The binder covered a loop-rich surface of a rhodanese-like domain-containing protein from the Bacteroidota/Chlorobiota group, where acidic side chains and lysines lie beside a small hydrophobic patch.

Target sequence: MKIDNIDPHRFKALLETGEYELIDVRTKQEYDKARLDDCLLIDAYDSEFQENINKLDKEKKFLIYCRSGSRSMMTLQLMQMCGFKEAYDLKGGILSWSRQGFEVKK

Starting binder, a 114-residue nanobody (VHH): DVQLQESGGGLVQAGGSLRLSCAASGSLSKFYKVGWWRQAPGKEREFVARISNSGSIKLADSVKGRFTISIDSAENTLALQMNRLKPEDTAVYYCFASGIPSYWGQGTQVTVSS

Co-folded model of the target and the binder:
Amino acid sequence: MKIDNIDPHRFKALLETGEYELIDVRTKQEYDKARLDDCLLIDAYDSEFQENINKLDKEKKFLIYCRSGSRSMMTLQLMQMCGFKEAYDLKGGILSWSRQGFEVKK
Amino acid sequence: DVQLQESGGGLVQAGGSLRLSCAASGSLSKFYKVGWWRQAPGKEREFVARISNSGSIKLADSVKGRFTISIDSAENTLALQMNRLKPEDTAVYYCFASGIPSYWGQGTQVTVSS
């Protein structure tokens, strides 16, 4: 039960281990325009959002992000209630990531 | 539902090679990444290698230069070529397809004797 809101440098370090599943909880339009890396896209506004989160393998470790951190924080709370083992969200979202000068795809 | 089935495991002497294969009952191209994980006795499952839907490859540091991951689109199979095997590579190897939902194979045993 490791759940936390982490800064971009810590998030980047974990992503680079290869041990985490990356989830973008933004819209498809946001994803297509720019994203952190190849990842699962689970739109937080989708009517099936909670069902899609529950289809994830809870034995895996997760990194979650959105635009500014709001949708991903909600996702962490849902995952905590659903018995996930380990998950972190990106403090400040892709906006904060970009301000650090880290690369995005597309 | 997609089923993943590994094959190609076995017993091999250190320095030898094995090629693992993962057959999928549905198209592998629908997953954002596919790859291999392994679990040695008494240890947690650990990342080995993956290919993303953009073709990006990542390998664990412990296997770089020795293992190669590939997809055969015509056969709809994921492969792991393992060369210069070491006793520490001994593990059950699992195929993994990341999506919604994600799928694991049942695993194939690789045993490397010294």

All structures and binding changes were computed, not measured. Numbering is sequential along each chain and follows no antibody scheme. Every mutation was made in the binder, starting from the best design so far, called the parent.

In the starting model, binder Y32, K33 and S98 converged on E21, in a target strand. Binder S52 and S54 hydrogen-bonded to target loop residue D38, while framework residues W37, F47 and W104 rested against other target loops.

Where I100→N was made in CDR3, predicted affinity fell sharply. The isoleucine had packed against target I42, N52 and K55, whereas the variant could not be placed on the target with confidence. A polar amide was probably a poor match for I42 and the aliphatic stem of K55.

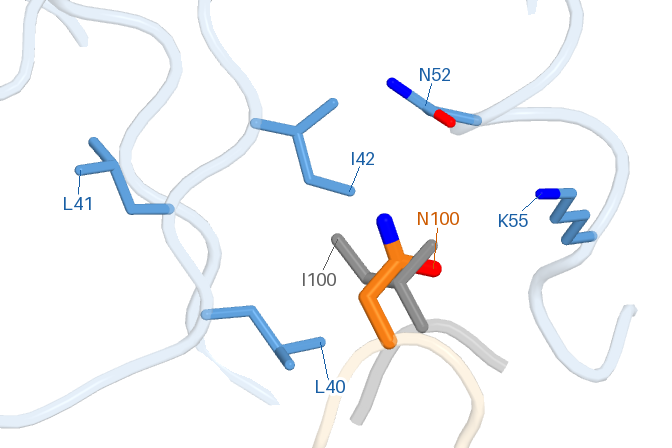
I100→N, with the old side chain in gray, the new in orange, and target residues including I42, N52 and K55 in blue. The close-ups each come from a single predicted structure, whose polar contacts are dashed; the text follows the consensus of the predictions, so the two can differ.

The S56→P variant showed greatly reduced predicted binding. This CDR2 serine had only grazed target D38, yet proline left no reliable binding mode. Its ring restricts the backbone and removes an amide hydrogen, which may have distorted the loop.

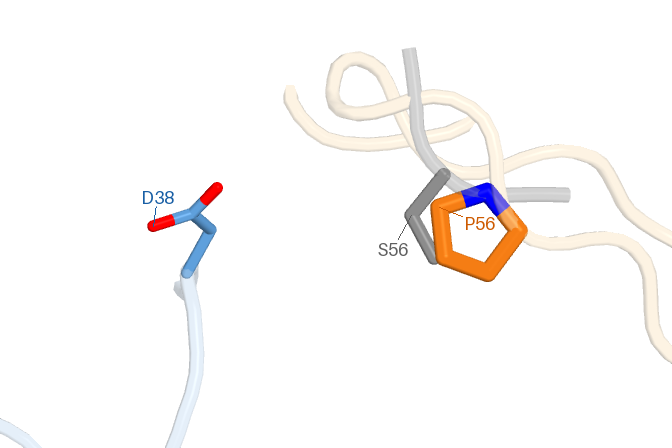
S56→P beside target D38.

The R50→P variant looked like a worse binder than the parent in the model. The CDR2 arginine had made marginal contact with target D37, and the variant's placement was uncertain. With so little contact to lose, backbone strain from proline was a plausible cause.

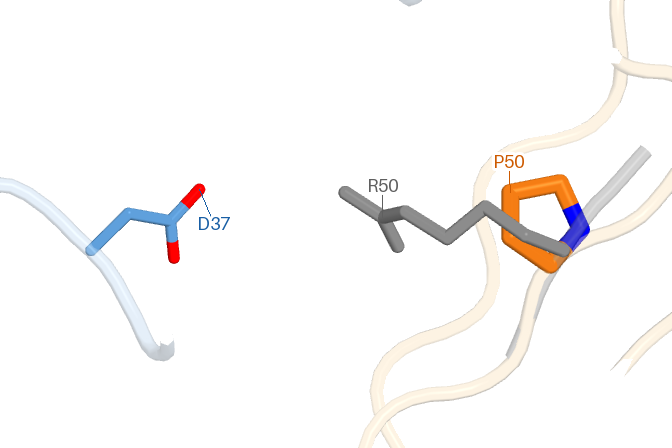
R50→P beside target D37.

The binder was altered by S54→T in CDR2, and its predicted grip stayed about as it was. Threonine preserved the hydrogen bond to target D38 and also packed against it. The shared hydroxyl apparently mattered more than the extra methyl group, and the parent kept serine.

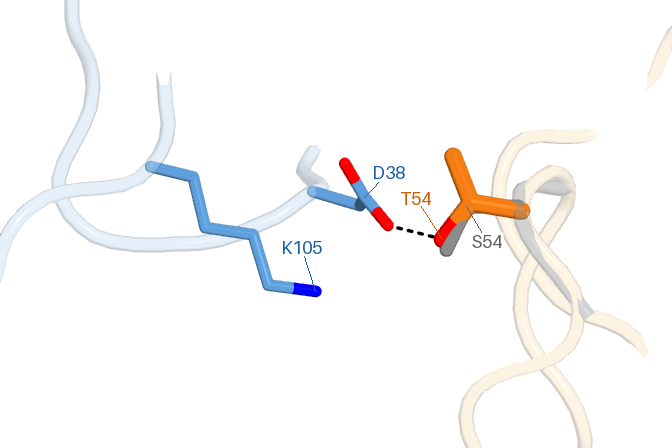
S54→T with target D38 and K105.

Computed affinity following S54→K turned out lower. Lysine lay against target D38 without the hydrogen bond and brought its positive charge near target R35, where repulsion was likely. Binder Y32 gained a hydrogen bond to the target L41 backbone, but lost its bond to target E21 and its packing against D38. The salt bridge from binder K33 to E21 also disappeared.

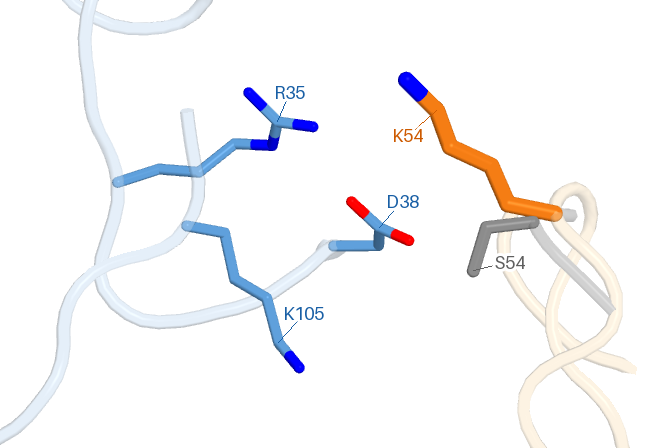
S54→K with target R35, D38 and K105.

S102→Y within CDR3 was predicted to disfavor binding. Serine had only brushed target K55, and with tyrosine no dependable complex emerged. The ring may have been too bulky for this edge of the interface.

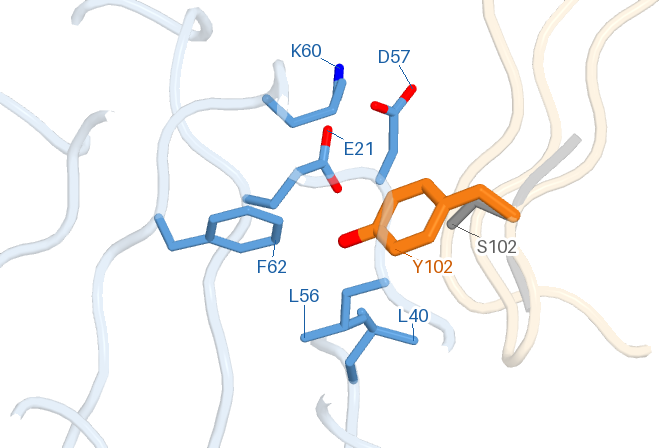
S102→Y with target residues including L56, D57 and K60.

Where Y32→F was made in CDR1, modelled affinity dropped steeply. Tyrosine had hydrogen-bonded to target E21 while lying against D38, C39 and L40, but the variant had no well-defined placement. Only the hydroxyl was removed, suggesting that this partly acidic site suited a ring with a polar tip.

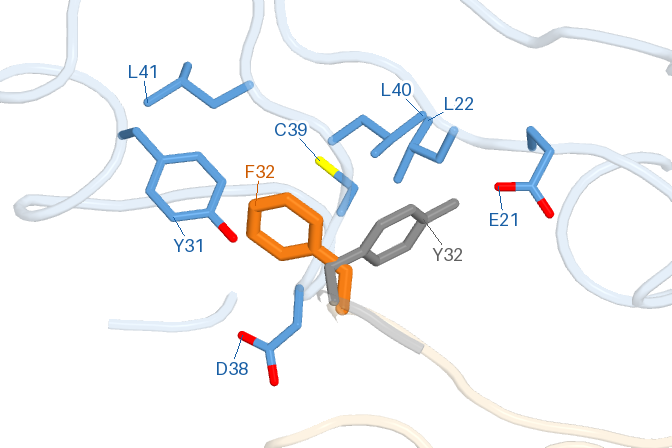
Y32→F with target residues including E21, D38, C39 and L40.

The P101→D variant showed much weaker predicted binding. The CDR3 proline had scarcely met target K55, and although aspartate could in principle pair with that lysine, no convincing complex resulted. Proline may have served to shape the loop around binder I100.

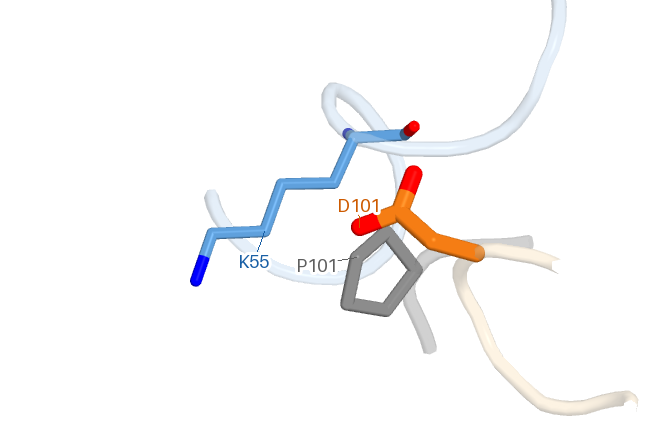
P101→D beside target K55.

The F96→R variant looked neither better nor worse than the parent in predicted binding and was not retained. The CDR3 phenylalanine had packed against target E21 and K60. Arginine formed salt bridges with target E21 and D57 but still lay against the positively charged K60, so attraction and repulsion may have cancelled.

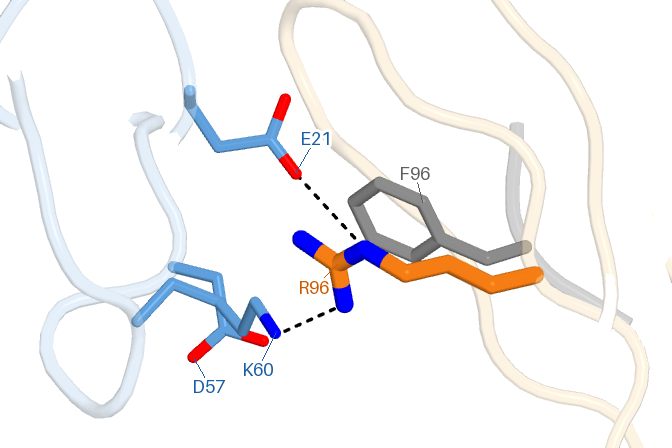
F96→R with target E21, D57 and K60.

The binder was altered by N53→K in CDR2 and G99→E in CDR3, and its predicted grip loosened greatly. The asparagine had lightly touched target D38, and the glycine target L40 and L56. The variant could not be positioned reliably. Glutamate beside leucines seemed unfavorable, but the two effects could not be separated.

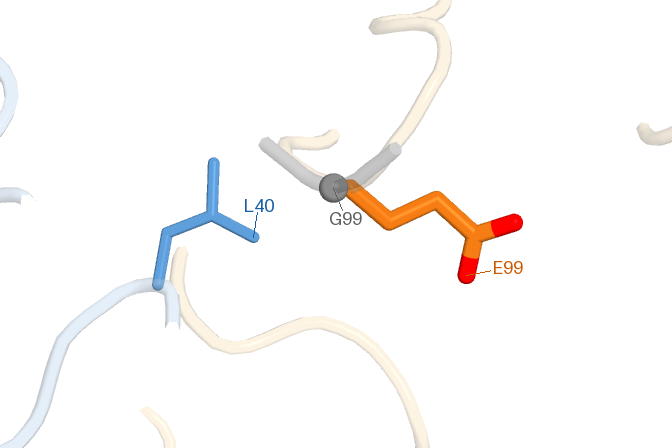
G99→E beside target L40.

Predicted affinity following F96→N turned out higher, and this variant became the parent. Ring packing against target E21 and K60 gave way to a hydrogen bond with K60. Binder S98 also gained a bond to K60, and binder K33 one to the target Y20 backbone, although binder Y32 lost its bond to E21. A small neutral amide probably suited this mixed-charge site better than a hydrophobic ring, while avoiding the repulsion that arginine faced.

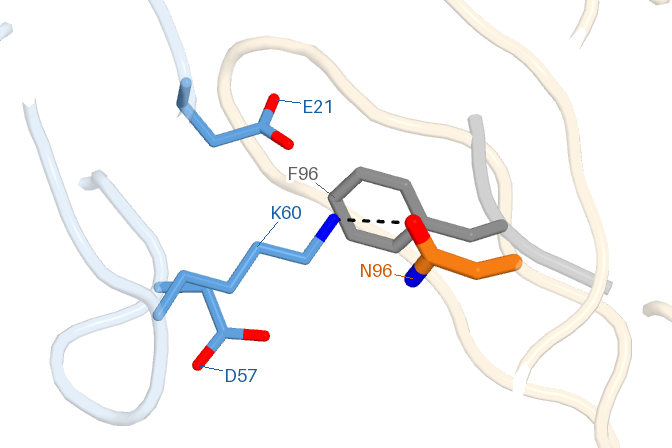
F96→N with target E21, D57 and K60.

S52→R within CDR2 strongly disfavored binding in the model. Serine had hydrogen-bonded to and packed against target D38, while arginine bonded to that residue's backbone and formed a salt bridge with target D37. Binder Y32 regained its bond to target E21 but left D38, and binder Y32 and K33 lost their respective bonds to the target backbone at L22 and Y20. Accommodating the long side chain may have displaced CDR1.

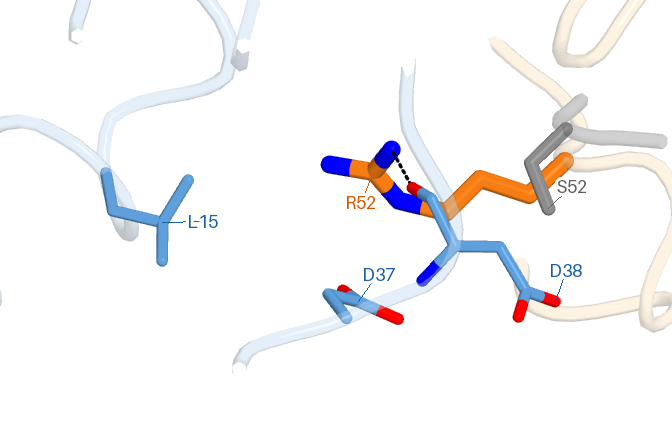
S52→R with target L15, D37 and D38.

Where S52→G and S56→T were made together, predicted affinity climbed, and both were carried forward. Glycine gave up serine's hydrogen bond and packing with target D38, but the backbone of binder S54 now bonded to that aspartate. Position 56 went from grazing D38 to hydrogen-bonding with target K105, and binder Y32 recovered its bond to target E21. Glycine may have let CDR2 settle closer, although neither mutation was tested alone.

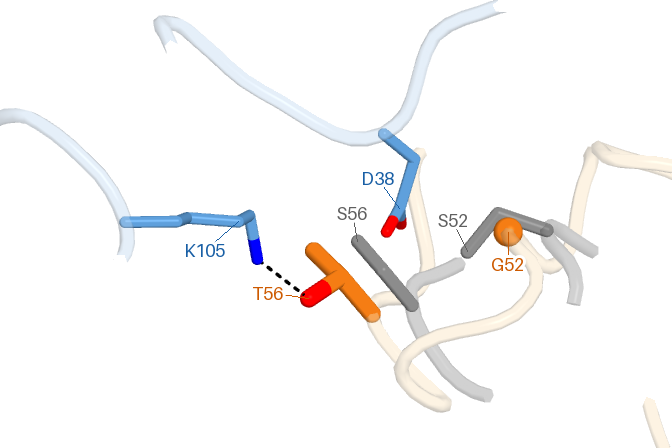
S52→G and S56→T with target D38 and K105.

The variant carrying K33→R and G52→A showed markedly reduced predicted binding. In CDR1, arginine kept the salt bridge to target E21 but lost lysine's bond to the target Y20 backbone. Alanine pressed against target D38, which glycine had hardly touched. Binder T56 gained a bond to D38, while binder S54 lost its backbone bond to D38 and its bond to target K105. Either enlargement could have been responsible.

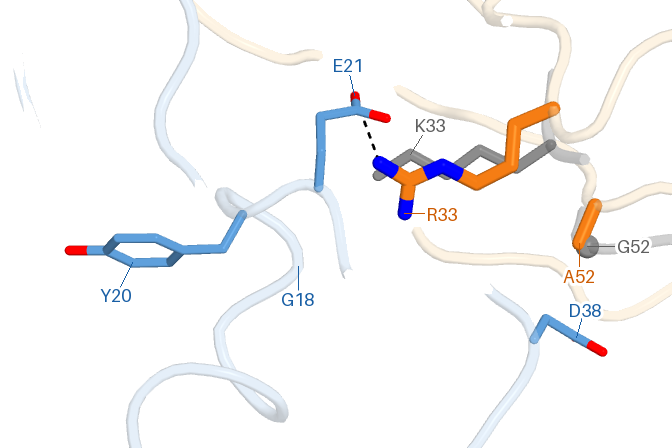
K33→R and G52→A with target G18, Y20, E21 and D38.

The G99→D variant looked like a poorer binder than the parent in the prediction. Glycine had skimmed target L40 and L56, whereas aspartate skimmed only L40, and binder S102 gained a hydrogen bond to target K60. These contacts did not explain the decline, though a charge beside leucine or lost backbone freedom might have contributed.

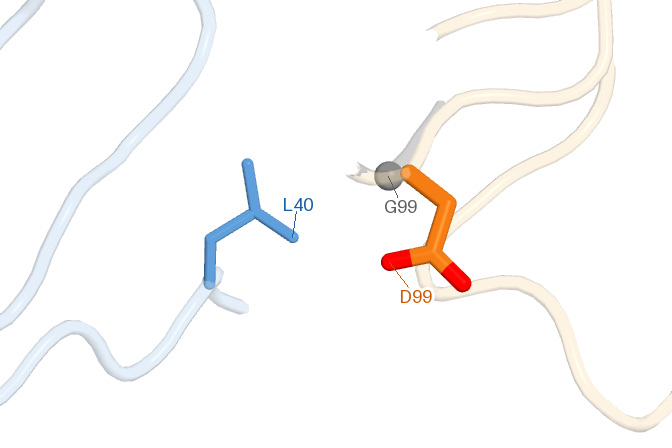
G99→D beside target L40.

The binder was altered by G52→S and S102→T, and its modelled grip became much looser. Restoring serine recovered its hydrogen bond and packing with target D38, but the backbone bond from binder S54 to D38 was lost. Threonine made glancing contacts with target K55, D57 and K60, where serine had brushed only K60. The lost bond echoed the alanine variant, although the second mutation again left the cause open.

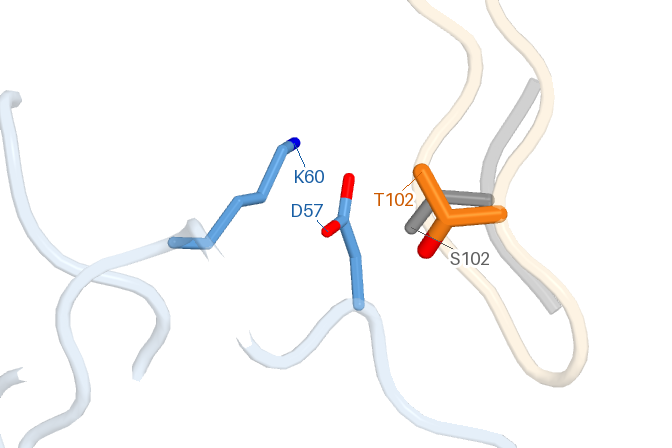
S102→T with target D57 and K60.

Computed affinity following S54→H and S102→L turned out far lower. Binder S54 had hydrogen-bonded to target D38 and K105, while binder S102 had little contact beyond grazing target K60. No trustworthy placement was found for the variant. Both mutations replaced a small hydroxyl-bearing side chain with a bulkier one, and either might have disrupted the fit.

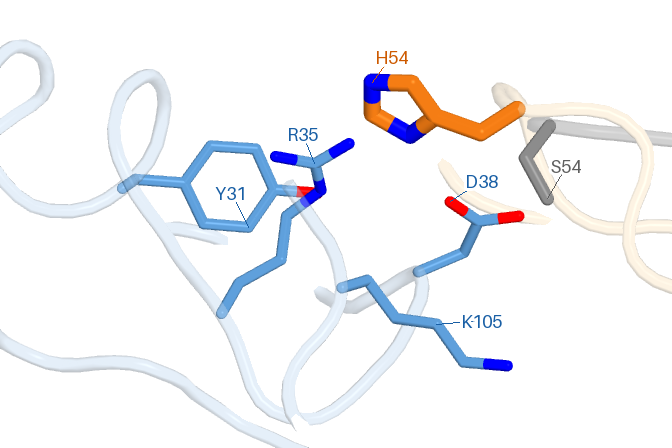
S54→H with target Y31, R35, D38 and K105.

R50→G within CDR2 favored predicted binding and was adopted. In this parent, arginine formed a salt bridge with target D37, whereas glycine made no persistent target contact, so the contacts did not account for the gain. Removing a large side chain may have eased crowding without the backbone restriction imposed by proline.

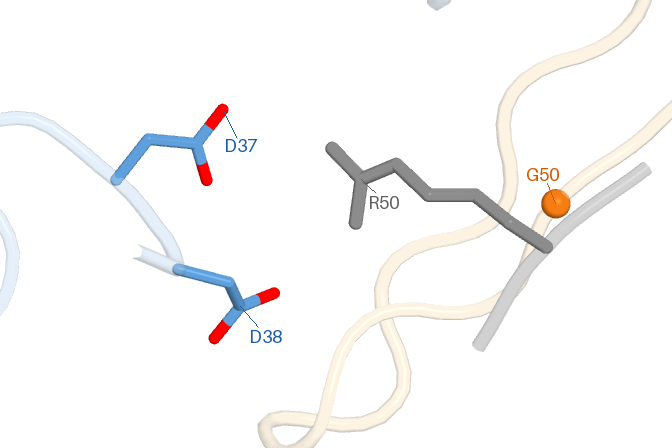
R50→G with target D37 and D38.

Where Y32→F and K58→Y were made together, predicted affinity fell heavily. Phenylalanine packed against target E21, C39 and L40 but lacked tyrosine's hydrogen bonds to E21 and the target L22 backbone. In CDR2, the new tyrosine stayed against target G18 but lost lysine's salt bridge to target D37 and bond to the target L15 backbone. Packing also lapsed between binder W37 and target E19, and between binder S54 and target K105. Y32→F alone had been very damaging in the starting design, so the cost of K58→Y remained uncertain.

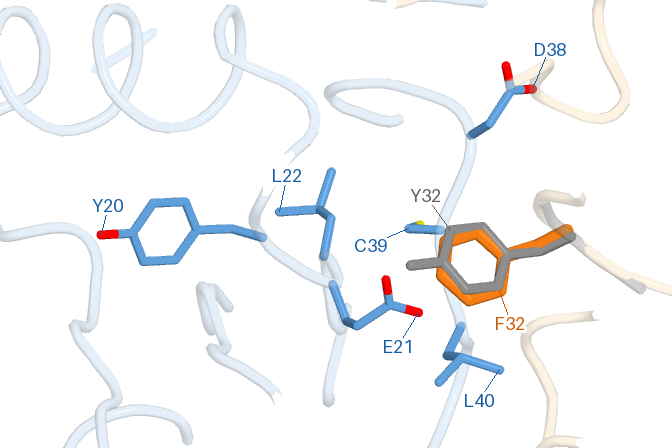
Y32→F with target residues including E21, L22, C39 and L40.

The best design combined R50→G, S52→G, S56→T and F96→N. It was predicted to bind far better than the starting nanobody, with a confidently modelled interface.

Final sequence: DVQLQESGGGLVQAGGSLRLSCAASGSLSKFYKVGWWRQAPGKEREFVAGIGNSGTIKLADSVKGRFTISIDSAENTLALQMNRLKPEDTAVYYCNASGIPSYWGQGTQVTVSS

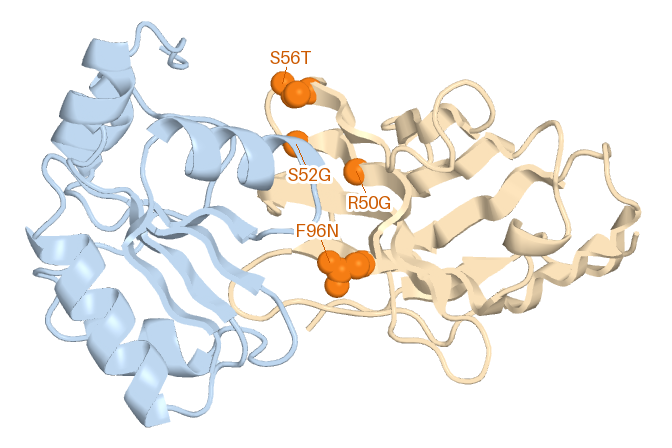
The whole final complex, with the target in pale blue, the binder in pale orange and the side chains that differ from the start as orange spheres.

Overall, the predictions favored a binder that surrounded target E21 with hydrogen-bond donors: tyrosine at 32, lysine at 33 and serine at 98. In CDR3, they favored hydrophobic isoleucine at 100 against target L40, I42 and K55, and a small neutral amide at 96 facing target K60. In CDR2, the preferred arrangement combined glycines at 50 and 52 with small hydroxyl-bearing residues at 54 and 56 for target D38 and K105, and retained lysine at 58 opposite target D37. The binder's framework aromatics W37, F47 and W104 supplied further packing.

The predictions disfavored removing the hydroxyl at binder position 32, introducing proline at 50 or 56, placing long cationic side chains at 52 or 54, and putting aspartate at 99 or 101, asparagine at 100 or a bulky ring at 102. Although the target surface was rich in charge, added salt bridges did not by themselves improve predicted binding, which appeared to depend more on compact side chains and well-placed hydrogen bonds.